Tuning an antibody against a bacterial YgiT-type zinc finger protein

The starting design is an antibody Fv that sits across the helices and neighbouring loops of a bacterial YgiT-type zinc finger protein. Every structure and effect on binding described here is computed, with nothing measured in a laboratory.

Target: MTKPCSKCKGEMSMQILDPFHGEEGDLKLSVQQMPSLICSQGHKRFIHIEFAAQLMDLMASPETFSSIPGAAKKGLFRKHYHCPGCDVELPASPTGRETLEVVADLSNAEPFKVVIEVPVFQCSGCGKVSIHSAEESGRLAFKATEHAYRSIDIHPT

Starting design: VH: QVQLKQSGAELMKPGASVKISCKATGYISRNDASEWVKQRPGHGLEWIGEILPRNGDTNYNEKFKGKATLTADTSSNTAYMQLSSLTSEDSAVYYCARSVLVWGWYSWKYVILFWGQGTSVTVSS VL: DIQLTQSPASLSASVGETVTITCRASGNEDIIIAWYQQKQGKSPQLLVYNNDILADGVPSRFSGSGSGTQYSLKINSLQPEDFGNYYCQHITISPSTFGGGTKLELK

Backbone model:
């Protein structure tokens, strides 16, 4: 079933999008092969009402970032981050990025990938890399995904 | 697909309290809100309030402050509404619902997408 | 708080007719509207959100429109299953409110 385009009322068809990108702070992501409804005028629409939010839930989920250790937080009012292994204070700025590939297996859609370049902090003492927290990385990924949606002008059906 | 199942009909005496449950099954987003709506016979829909199960934040229609209390148990995916000091004005069908976060034209909005079957509360005169 | 005035309160029509239901908001700012259908004995169902976007599975004979303080739900070529109650709701900010409803009856 195809709804008419919510903007031009034209017929829509399911298509796979070219990769598109978003970023927030030092986090970058690339959404690859996401399905979309596209009308003859090129207006892009999510394939169902829950689609956009389901991807955002995945991006913000702590499990998404669970393969990268979180730092130890210290300080009551100003947060200080320490290496979880050796307790040395981490650099104030990210020292690099770790690449995560996330499979987005959303309801009623073919699976697709999101490639996330997550800012990480390398311990000067032991060399291990960490993130501040899965919660912080999730907040960055949420906003980066929102910017990605805006960059391709995709809207509800 | 999310399904919401509400507890059964209640026949209550004036002055009593009643607690209605609403259990969600299916895909549960951590960003959804649990909504509650009143409908008296021959009247329209009246928004009571909402609760975010993730953190327990609530927002009430001023008319229902002191009357309704919303709670949630995330471990069982169940939301609750307690109505206190029941009067005949409280006789109604009460719906629980779920607002999902949808991408609007320019921003995120909550939209009620899933509704429970309704719970009839009758307060004897 | 934003209050919604829905009109008409009741409307009789025949199968095949086109009808329009309106929802007027208090104040003078743009708002965001959802529309619901409630058939007798059933829970409400989402028809339209964000003013003019059809929910999944809703026939294209339904359409939403409007701006400012006045919004409309239009139903082209009424079908027997379209009779029932219709409600608008603003979803702009909390607290949310519903319009008073419109009962659509077979003439």
């Amino acid at each position: 079933m195809t709804k008419p385009c919510s903007k031009c009322k034209g017929e829509m068809s399911m298509q796979i999008l070219d990769p598109f990108h978003g970023e927030e702070g030092d986090l970058k992501l690339s959404v690859q092969q996401m399905p979309s409804l596209i009308c003859s005028q090129g207006h892009k629409r999510f394939i169902h009402i829950e689609f956009a939010a389901q991807l955002m839930d995945l991006m913000a989920s702590p499990e998404t970032f669970s393969s990268i250790p979180g730092a130890a937080k210290k300080g009551l009012f100003r947060k200080h981050y320490h290496c979880p292994g050796c307790d040395v204070e981490l650099p104030a700025s990210p020292t690099g990025r770790e690449t995560l590939e996330v499979v987005a297996d959303l309801s009623n859609a073919e699976p697709f990938k999101v490639v996330i370049e997550v800012p990480v902090f390398q311990c000067s003492g032991c060399g291990k890399v960490s993130i501040h927290s899965a919660e912080e990385s999730g907040r960055l990924a949420f906003k980066a995904t929102e910017h990605a949606y805006r960059s391709i002008d995709i809207h509800p059906t | 697909q999310v399904q919401l199942k509400q507890s059964g009909a209640e026949l209550m005496k004036p002055g009593a309290s009643v607690k209605i449950s609403c259990k969600a099954t299916g895909y549960i987003s951590r960003n959804d809100a649990s909504e509650w709506v009143k409908q008296r016979p021959g009247h329209g829909l009246e928004w009571i309030g909402e609760i975010l199960p993730r953190n327990g934040d609530t927002n009430y229609n001023e008319k229902f402050k002191g009357k309704a209390t919303l709670t949630a148990d995330t471990s069982s995916n169940t939301a609750y509404m307690q109505l206190s000091s029941l009067t005949s004005e409280d006789s109604a069908v009460y719906y629980c619902a779920r607002s999902v976060l949808v991408w609007g034209w320019y921003s995120w909005k909550y939209v009620i997408l899933f509704w429970g079957q309704g719970t009839s509360v009758t307060v004897s005169s | 708080d934003i209050q919604l005035t829905q009109s008409p309160a009741s409307l009789s029509a025949s199968v095949g007719e086109t009808v329009t239901i309106t929802c007027r908001a208090s104040g003078n700012e743009d708002i965001i509207i959802a529309w619901y259908q409630q058939k007798q004995g059933k829970s409400p169902q989402l028809l339209v959100y964000n003013n003019d976007i059809l929910a999944d599975g809703v026939p294209s004979r339904f359409s939403g429109s409007g701006s400012g303080t006045q919004y409309s739900l239009k139903i082209n070529s009424l079908q027997p299953e379209d009779f029932g109650n219709y409600y608008c709701q603003h979803i702009t900010i909390s607290p949310s409110t519903f319009g008073g409803g419109t009962k659509l009856e077979l003439k």

The prefixes H: and L: mark the binder's heavy and light chains, and residues without a prefix belong to the target. Numbering is sequential along each chain rather than following an antibody scheme.

CDR-H3 supplies most of the nonpolar contact. H:W103 lies against F46, E146, Y149 and R150, while H:W108 covers A52, A53, M56, F142 and Y149. In CDR-H1, H:Y27, H:S29 and H:N31 hydrogen-bond to D57. The light chain, through CDR-L2 and nearby framework, meets loop residues including K3, I49 and P156. Each variant is built on, and compared with, the best design so far, called the template.

The first variant is H:R30N/H:G104R/H:L113F/L:L54I. In the template, H:R30 forms a salt bridge with E63, H:G104 grazes P156, H:L113 rests on I49 and E50, and L:L54 has a backbone hydrogen bond to K3. In this model, the mutations appear to leave the antibody worse at binding, so they are dropped. No reliable bound arrangement emerges, and the loss cannot be traced to any one mutation.

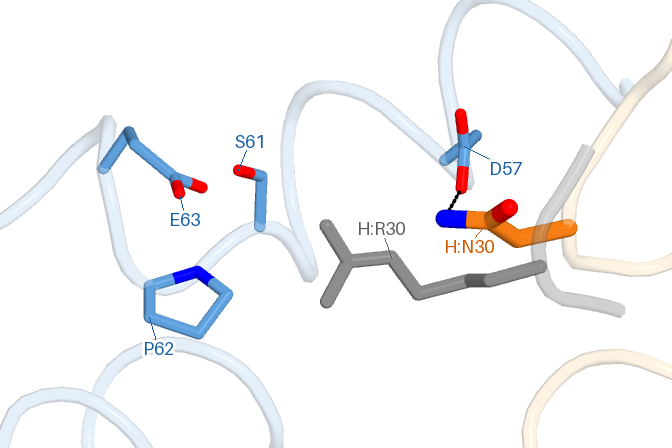
H:R30N near D57, S61, P62 and E63, with the old side chain in gray, the new one in orange and target residues in blue. Each close-up shows one of several predicted models, with close polar atoms joined by dashes; the text follows the consensus of the predictions, so the two can differ.

L:I53V trims a carbon from a CDR-L2 residue lying against P156 and T157. Predicted binding is better than the template's, and the mutation is kept. Valine touches the same residues, so the contacts alone do not explain the gain. The shorter branched side chain may simply fit this loop more comfortably.

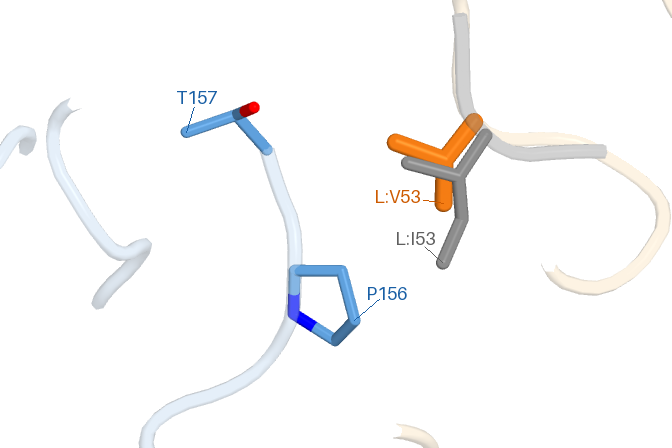
L:I53V beside P156 and T157.

H:G104A adds a methyl group where CDR-H3 only brushes P156. Modelled binding strength seems higher, and this becomes the template. Alanine now packs against the proline ring. The added nonpolar contact probably helps, and alanine may also restrain a backbone that glycine leaves mobile.

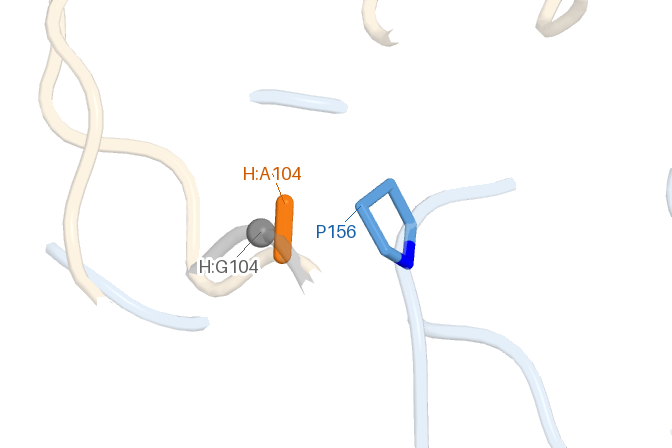
H:G104A beside P156.

H:W105G/L:A55L changes a tryptophan resting on H155 and an alanine that hardly reaches K3. Predicted recognition of the target is better, and both are carried forward. H:G105 only skims I154, H155 and P156, while L:L55 settles against I49. Nearby, H:A104 loses its packing on P156, and H:Y106 loses contact with D153 and H155. New hydrophobic contact with I49 or a freer CDR-H3 could outweigh those losses, but this variant cannot separate the two.

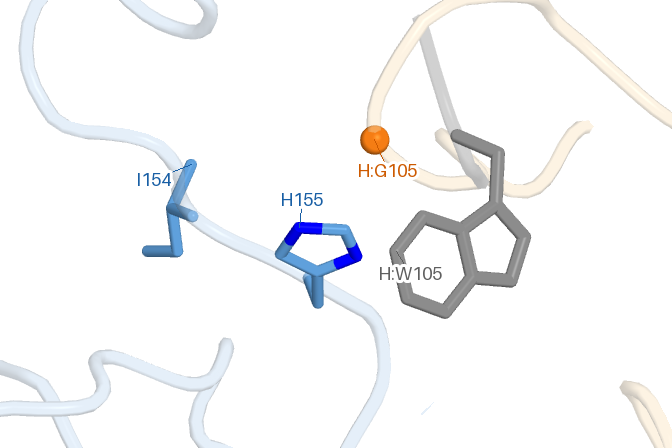
H:W105G beside I154 and H155.

H:D57G removes a CDR-H2 aspartate that has no lasting contact with the target. The model leaves the antibody far worse at binding, and the template stands. Glycine makes no steady contact either, so the interface offers no explanation. Perhaps the aspartate helps maintain the antibody's own loop structure.

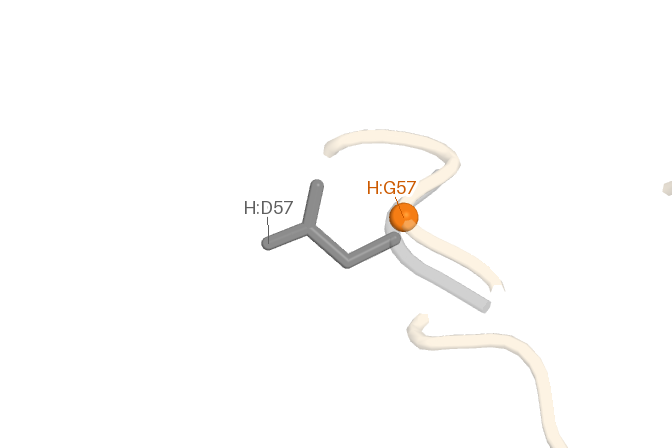
H:D57G, with no target residue close enough to draw.

H:L101R replaces a CDR-H3 leucine that lightly touches I49 and A53. Computed binding is on par with the template's, and the mutation is not adopted. Arginine forms a salt bridge with D57, and H:W108 gains packing on A53. However, H:W108 loses packing on E146, and H:R30 loses a backbone hydrogen bond to D57. The gains and losses plausibly cancel.

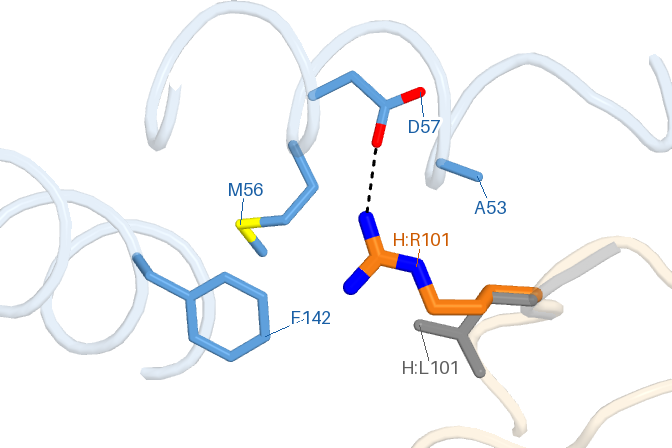
H:L101R among A53, M56, D57 and F142.

H:S29G/L:N50S alters a serine hydrogen-bonded to D57 and an asparagine lying against P156. Predicted binding strength is far lower, and neither mutation is kept. The model cannot place this antibody with confidence, so its contacts are unknown. Losing the serine hydroxyl is a reasonable suspect, though the light-chain change could also contribute.

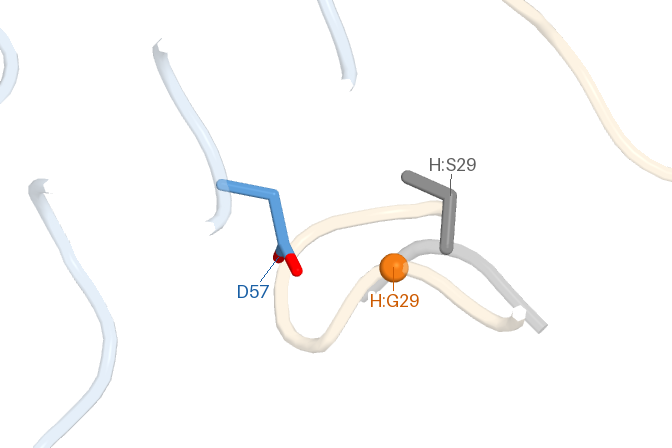
H:S29G beside D57.

H:V100I lengthens a CDR-H3 side chain that sits on I49. Recognition is predicted to be intact but no better, so the template is unchanged. Isoleucine retains I49 and also reaches E50, apparently too small an addition to matter by itself.

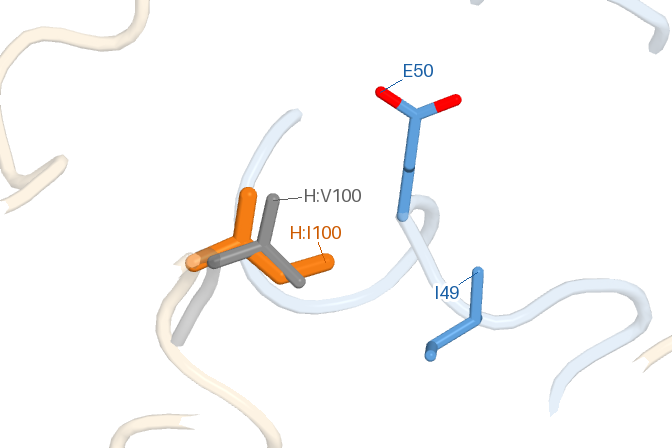
H:V100I beside I49 and E50.

L:D56S replaces the CDR-L2 aspartate that forms a salt bridge with K3. In this model, the antibody appears no better or worse at binding, and aspartate stays. Serine has no steady contact with the target. The bridge may be worth little, as is common when water competes for both charges.

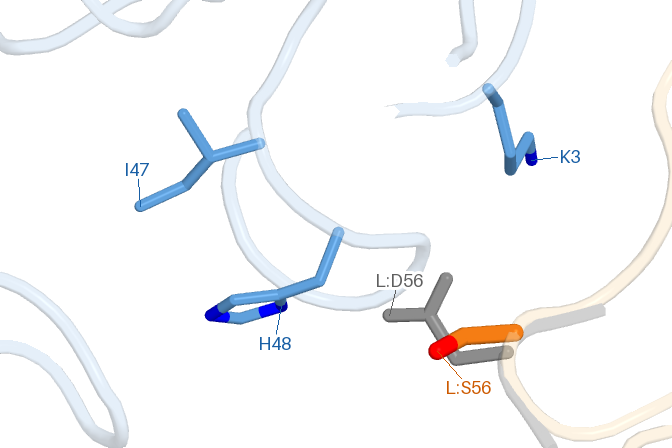
L:D56S near K3, I47 and H48.

Next comes H:Y27F/H:L101R/H:Y106W/L:L55V. In the template, H:Y27 touches Q54 and hydrogen-bonds to D57, H:L101 brushes I49 and A53, H:Y106 has a backbone hydrogen bond to R150, and L:L55 rests on I49. Predicted binding is worse than the template's, and the set is discarded.

H:F27 keeps Q54 but lacks the hydroxyl for D57, H:W106 trades the hydrogen bond for packing against R150, and L:V55 leaves I49 and merely grazes K3. H:R101 contacts A53 and bridges to D57, with the same shifts at H:R30 and H:W108 as before, while H:V102 loses its packing on P156. Since H:L101R alone is neutral, the cost probably involves the other mutations.

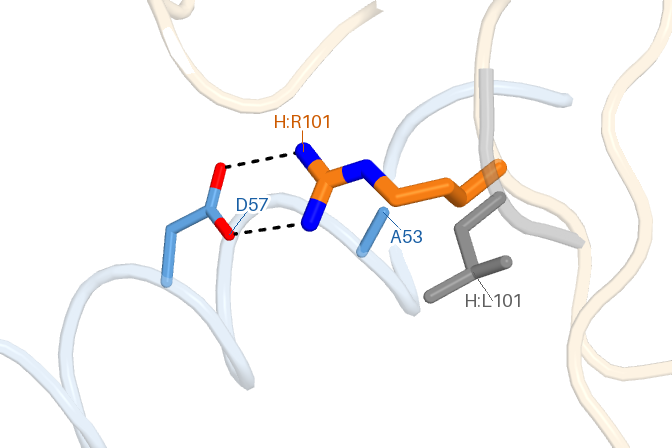
H:L101R beside A53 and D57.

H:G105L puts a side chain where glycine skims I154, H155 and P156. Modelled binding strength seems far lower, so glycine remains. Leucine scarcely touches H155, and although H:Y106 regains D153 and H155, H:R30 loses its backbone bond to D57. Earlier templates carry the larger tryptophan here, so size alone is a doubtful explanation. The loop may now favor a shape most accessible to glycine.

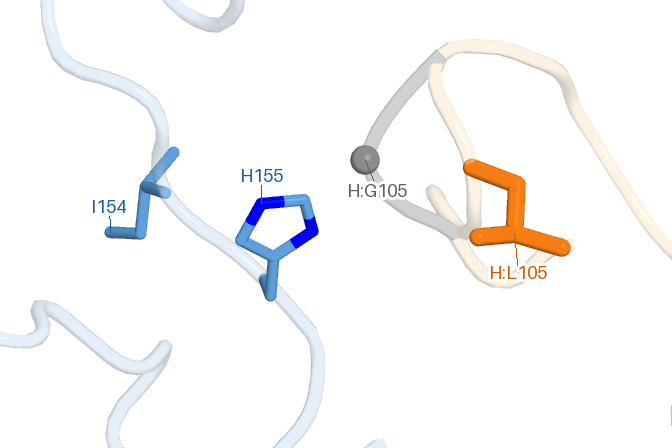
H:G105L beside I154 and H155.

H:S34T/H:V100I/H:L101R/L:I91L revisits the valine on I49 and the leucine near I49 and A53, and changes two residues with no steady target contact. Predicted recognition is better, and all four enter the template. H:I100 stays on I49 and H:R101 bridges to D57, while H:T34 and L:L91 remain off the interface. H:W108 again exchanges packing on E146 for A53, H:R30 loses its bond to D57, and H:V102 loses P156. The two CDR-H3 mutations are neutral separately, so the gain may come from their pairing or from indirect support by the other two.

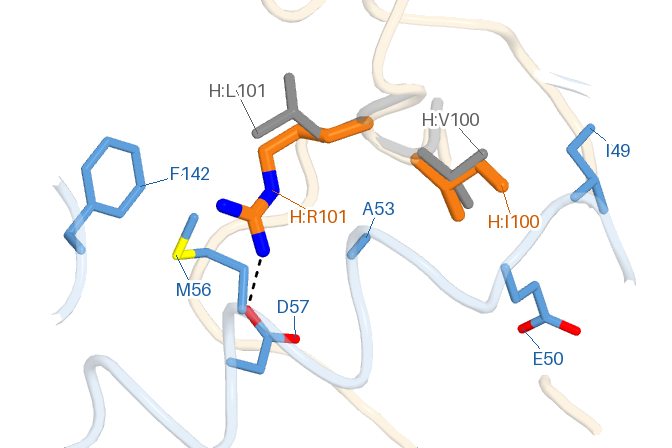
H:L101R and H:V100I among I49, E50, A53, M56, D57 and F142.

H:S29D changes the CDR-H1 serine that hydrogen-bonds to D57. In this model, it leaves the antibody far worse at binding, and serine is retained. The new carboxylate sits close to that of D57, likely replacing a hydrogen bond with repulsion. Together with the earlier variant containing H:S29G, this suggests that the site favors a neutral hydrogen-bond donor.

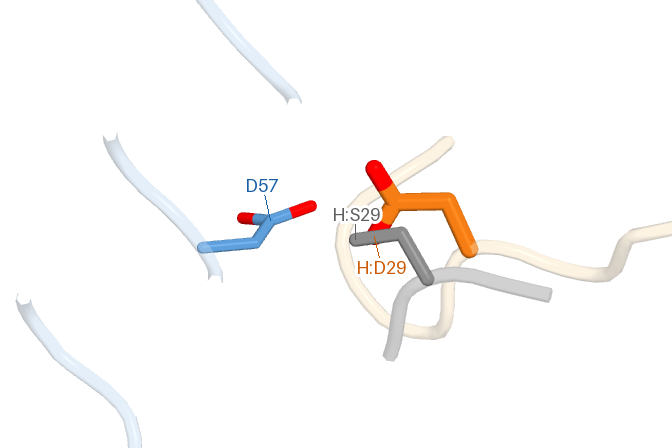
H:S29D beside D57.

H:A104F/H:W108M/L:N50E/L:V53A spans two patches. H:W108 covers A52, A53, M56, F142 and Y149 and hydrogen-bonds to E146. H:A104 grazes P156, L:N50 rests on it, and L:V53 touches both P156 and T157. Computed binding is far worse than the template's, and none of these is kept.

Methionine holds A52, A53 and M56 but loses both aromatic partners and the bond to E146. L:A53 only brushes T157. H:F104 and L:E50 both pack against P156, and H:W103 gains a hydrogen bond to the backbone of I154. Losing tryptophan's broad ring is a likely cost, as is shrinking the valine, but neither change is tested alone.

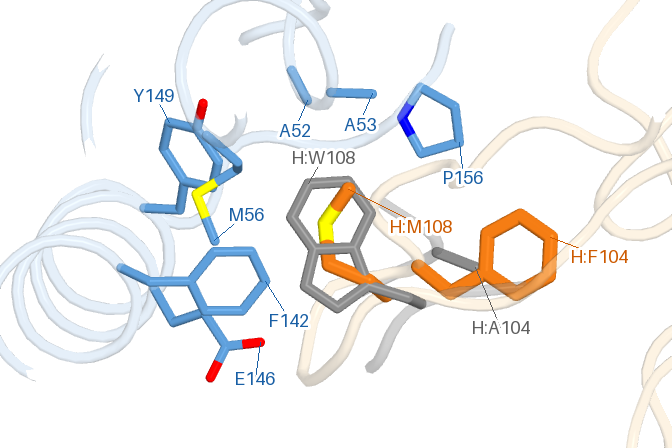
H:W108M and H:A104F with A52, A53, M56, F142, E146, Y149 and P156.

H:R30K/L:I32P changes an arginine now hydrogen-bonded to S61 and a CDR-L1 isoleucine without steady target contact. Predicted binding strength is higher, and both are carried forward. Neither new residue makes a lasting contact, so the interface does not account for the gain. Proline might stiffen its loop, but its effect cannot be separated from lysine's.

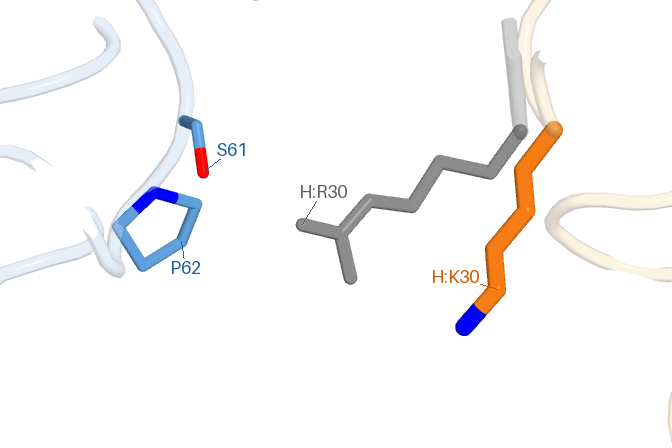
H:R30K near S61 and P62.

H:Y27D/L:D52E alters a tyrosine that by now only grazes D57 and an aspartate that just reaches S6. Modelled recognition is about the same, and the template stands. H:D27 faintly touches S107, L:E52 has no steady contact, and H:L113 loses its packing on I49. Both mutated positions seem peripheral in this template.

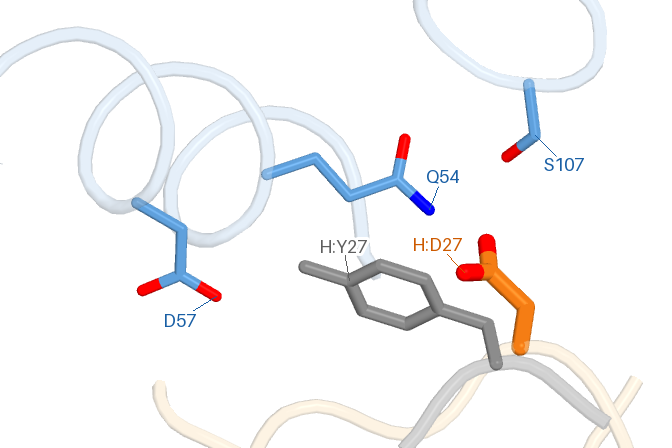
H:Y27D near Q54, D57 and S107.

L:Y49D replaces a framework tyrosine lying against I49 and P156. In this model, the antibody appears worse at binding, so tyrosine stays. Aspartate makes no steady contact, L:V53 loses P156, and H:R101 loses A53. H:W103 gains packing on I154 and L:D52 a hydrogen bond to S6, apparently without compensating. A short, charged side chain is probably a poor substitute for a ring against these nonpolar residues.

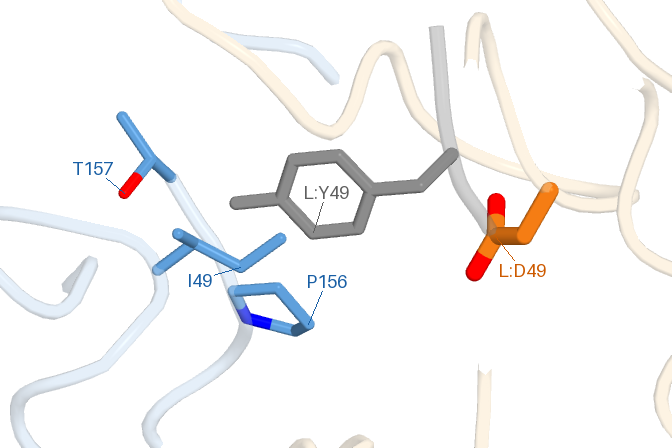
L:Y49D near I49, P156 and T157.

The best design overall carries H:R30K/H:S34T/H:V100I/H:L101R/H:G104A/H:W105G and L:I32P/L:I53V/L:A55L/L:I91L. It is predicted to bind far better than the starting design, with a confidently modelled interface.

Final design: VH: QVQLKQSGAELMKPGASVKISCKATGYISKNDATEWVKQRPGHGLEWIGEILPRNGDTNYNEKFKGKATLTADTSSNTAYMQLSSLTSEDSAVYYCARSIRVWAGYSWKYVILFWGQGTSVTVSS VL: DIQLTQSPASLSASVGETVTITCRASGNEDIPIAWYQQKQGKSPQLLVYNNDVLLDGVPSRFSGSGSGTQYSLKINSLQPEDFGNYYCQHLTISPSTFGGGTKLELK

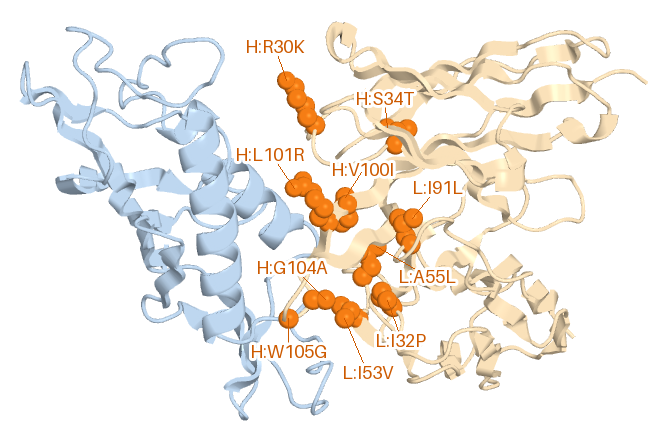
The final complex, with the target in pale blue, the binder in pale orange and side chains that differ from the start as orange spheres.

Against this target, the predictions favor large aromatic side chains on the helices, with H:W103 against F46, E146, Y149 and R150, and H:W108 reaching from A52, A53 and M56 to F142 and Y149. They also favor nonpolar cover for I49 and P156. H:I100, H:L113 and L:L55 surround I49, the smaller H:V102, H:A104 and L:V53 meet P156, and the ring of L:Y49 spans both.

At D57, the favored partners are hydrogen-bond donors, H:S29 and H:N31. H:R101 adds a salt bridge, though it accompanies a predicted gain only in combination, and the bridge from L:D56 to K3 appears dispensable. The predictions argue against aspartate at H:S29 or L:Y49 and against replacing H:G105 with leucine. They also favor keeping H:D57, which seems to matter without any steady contact with the target.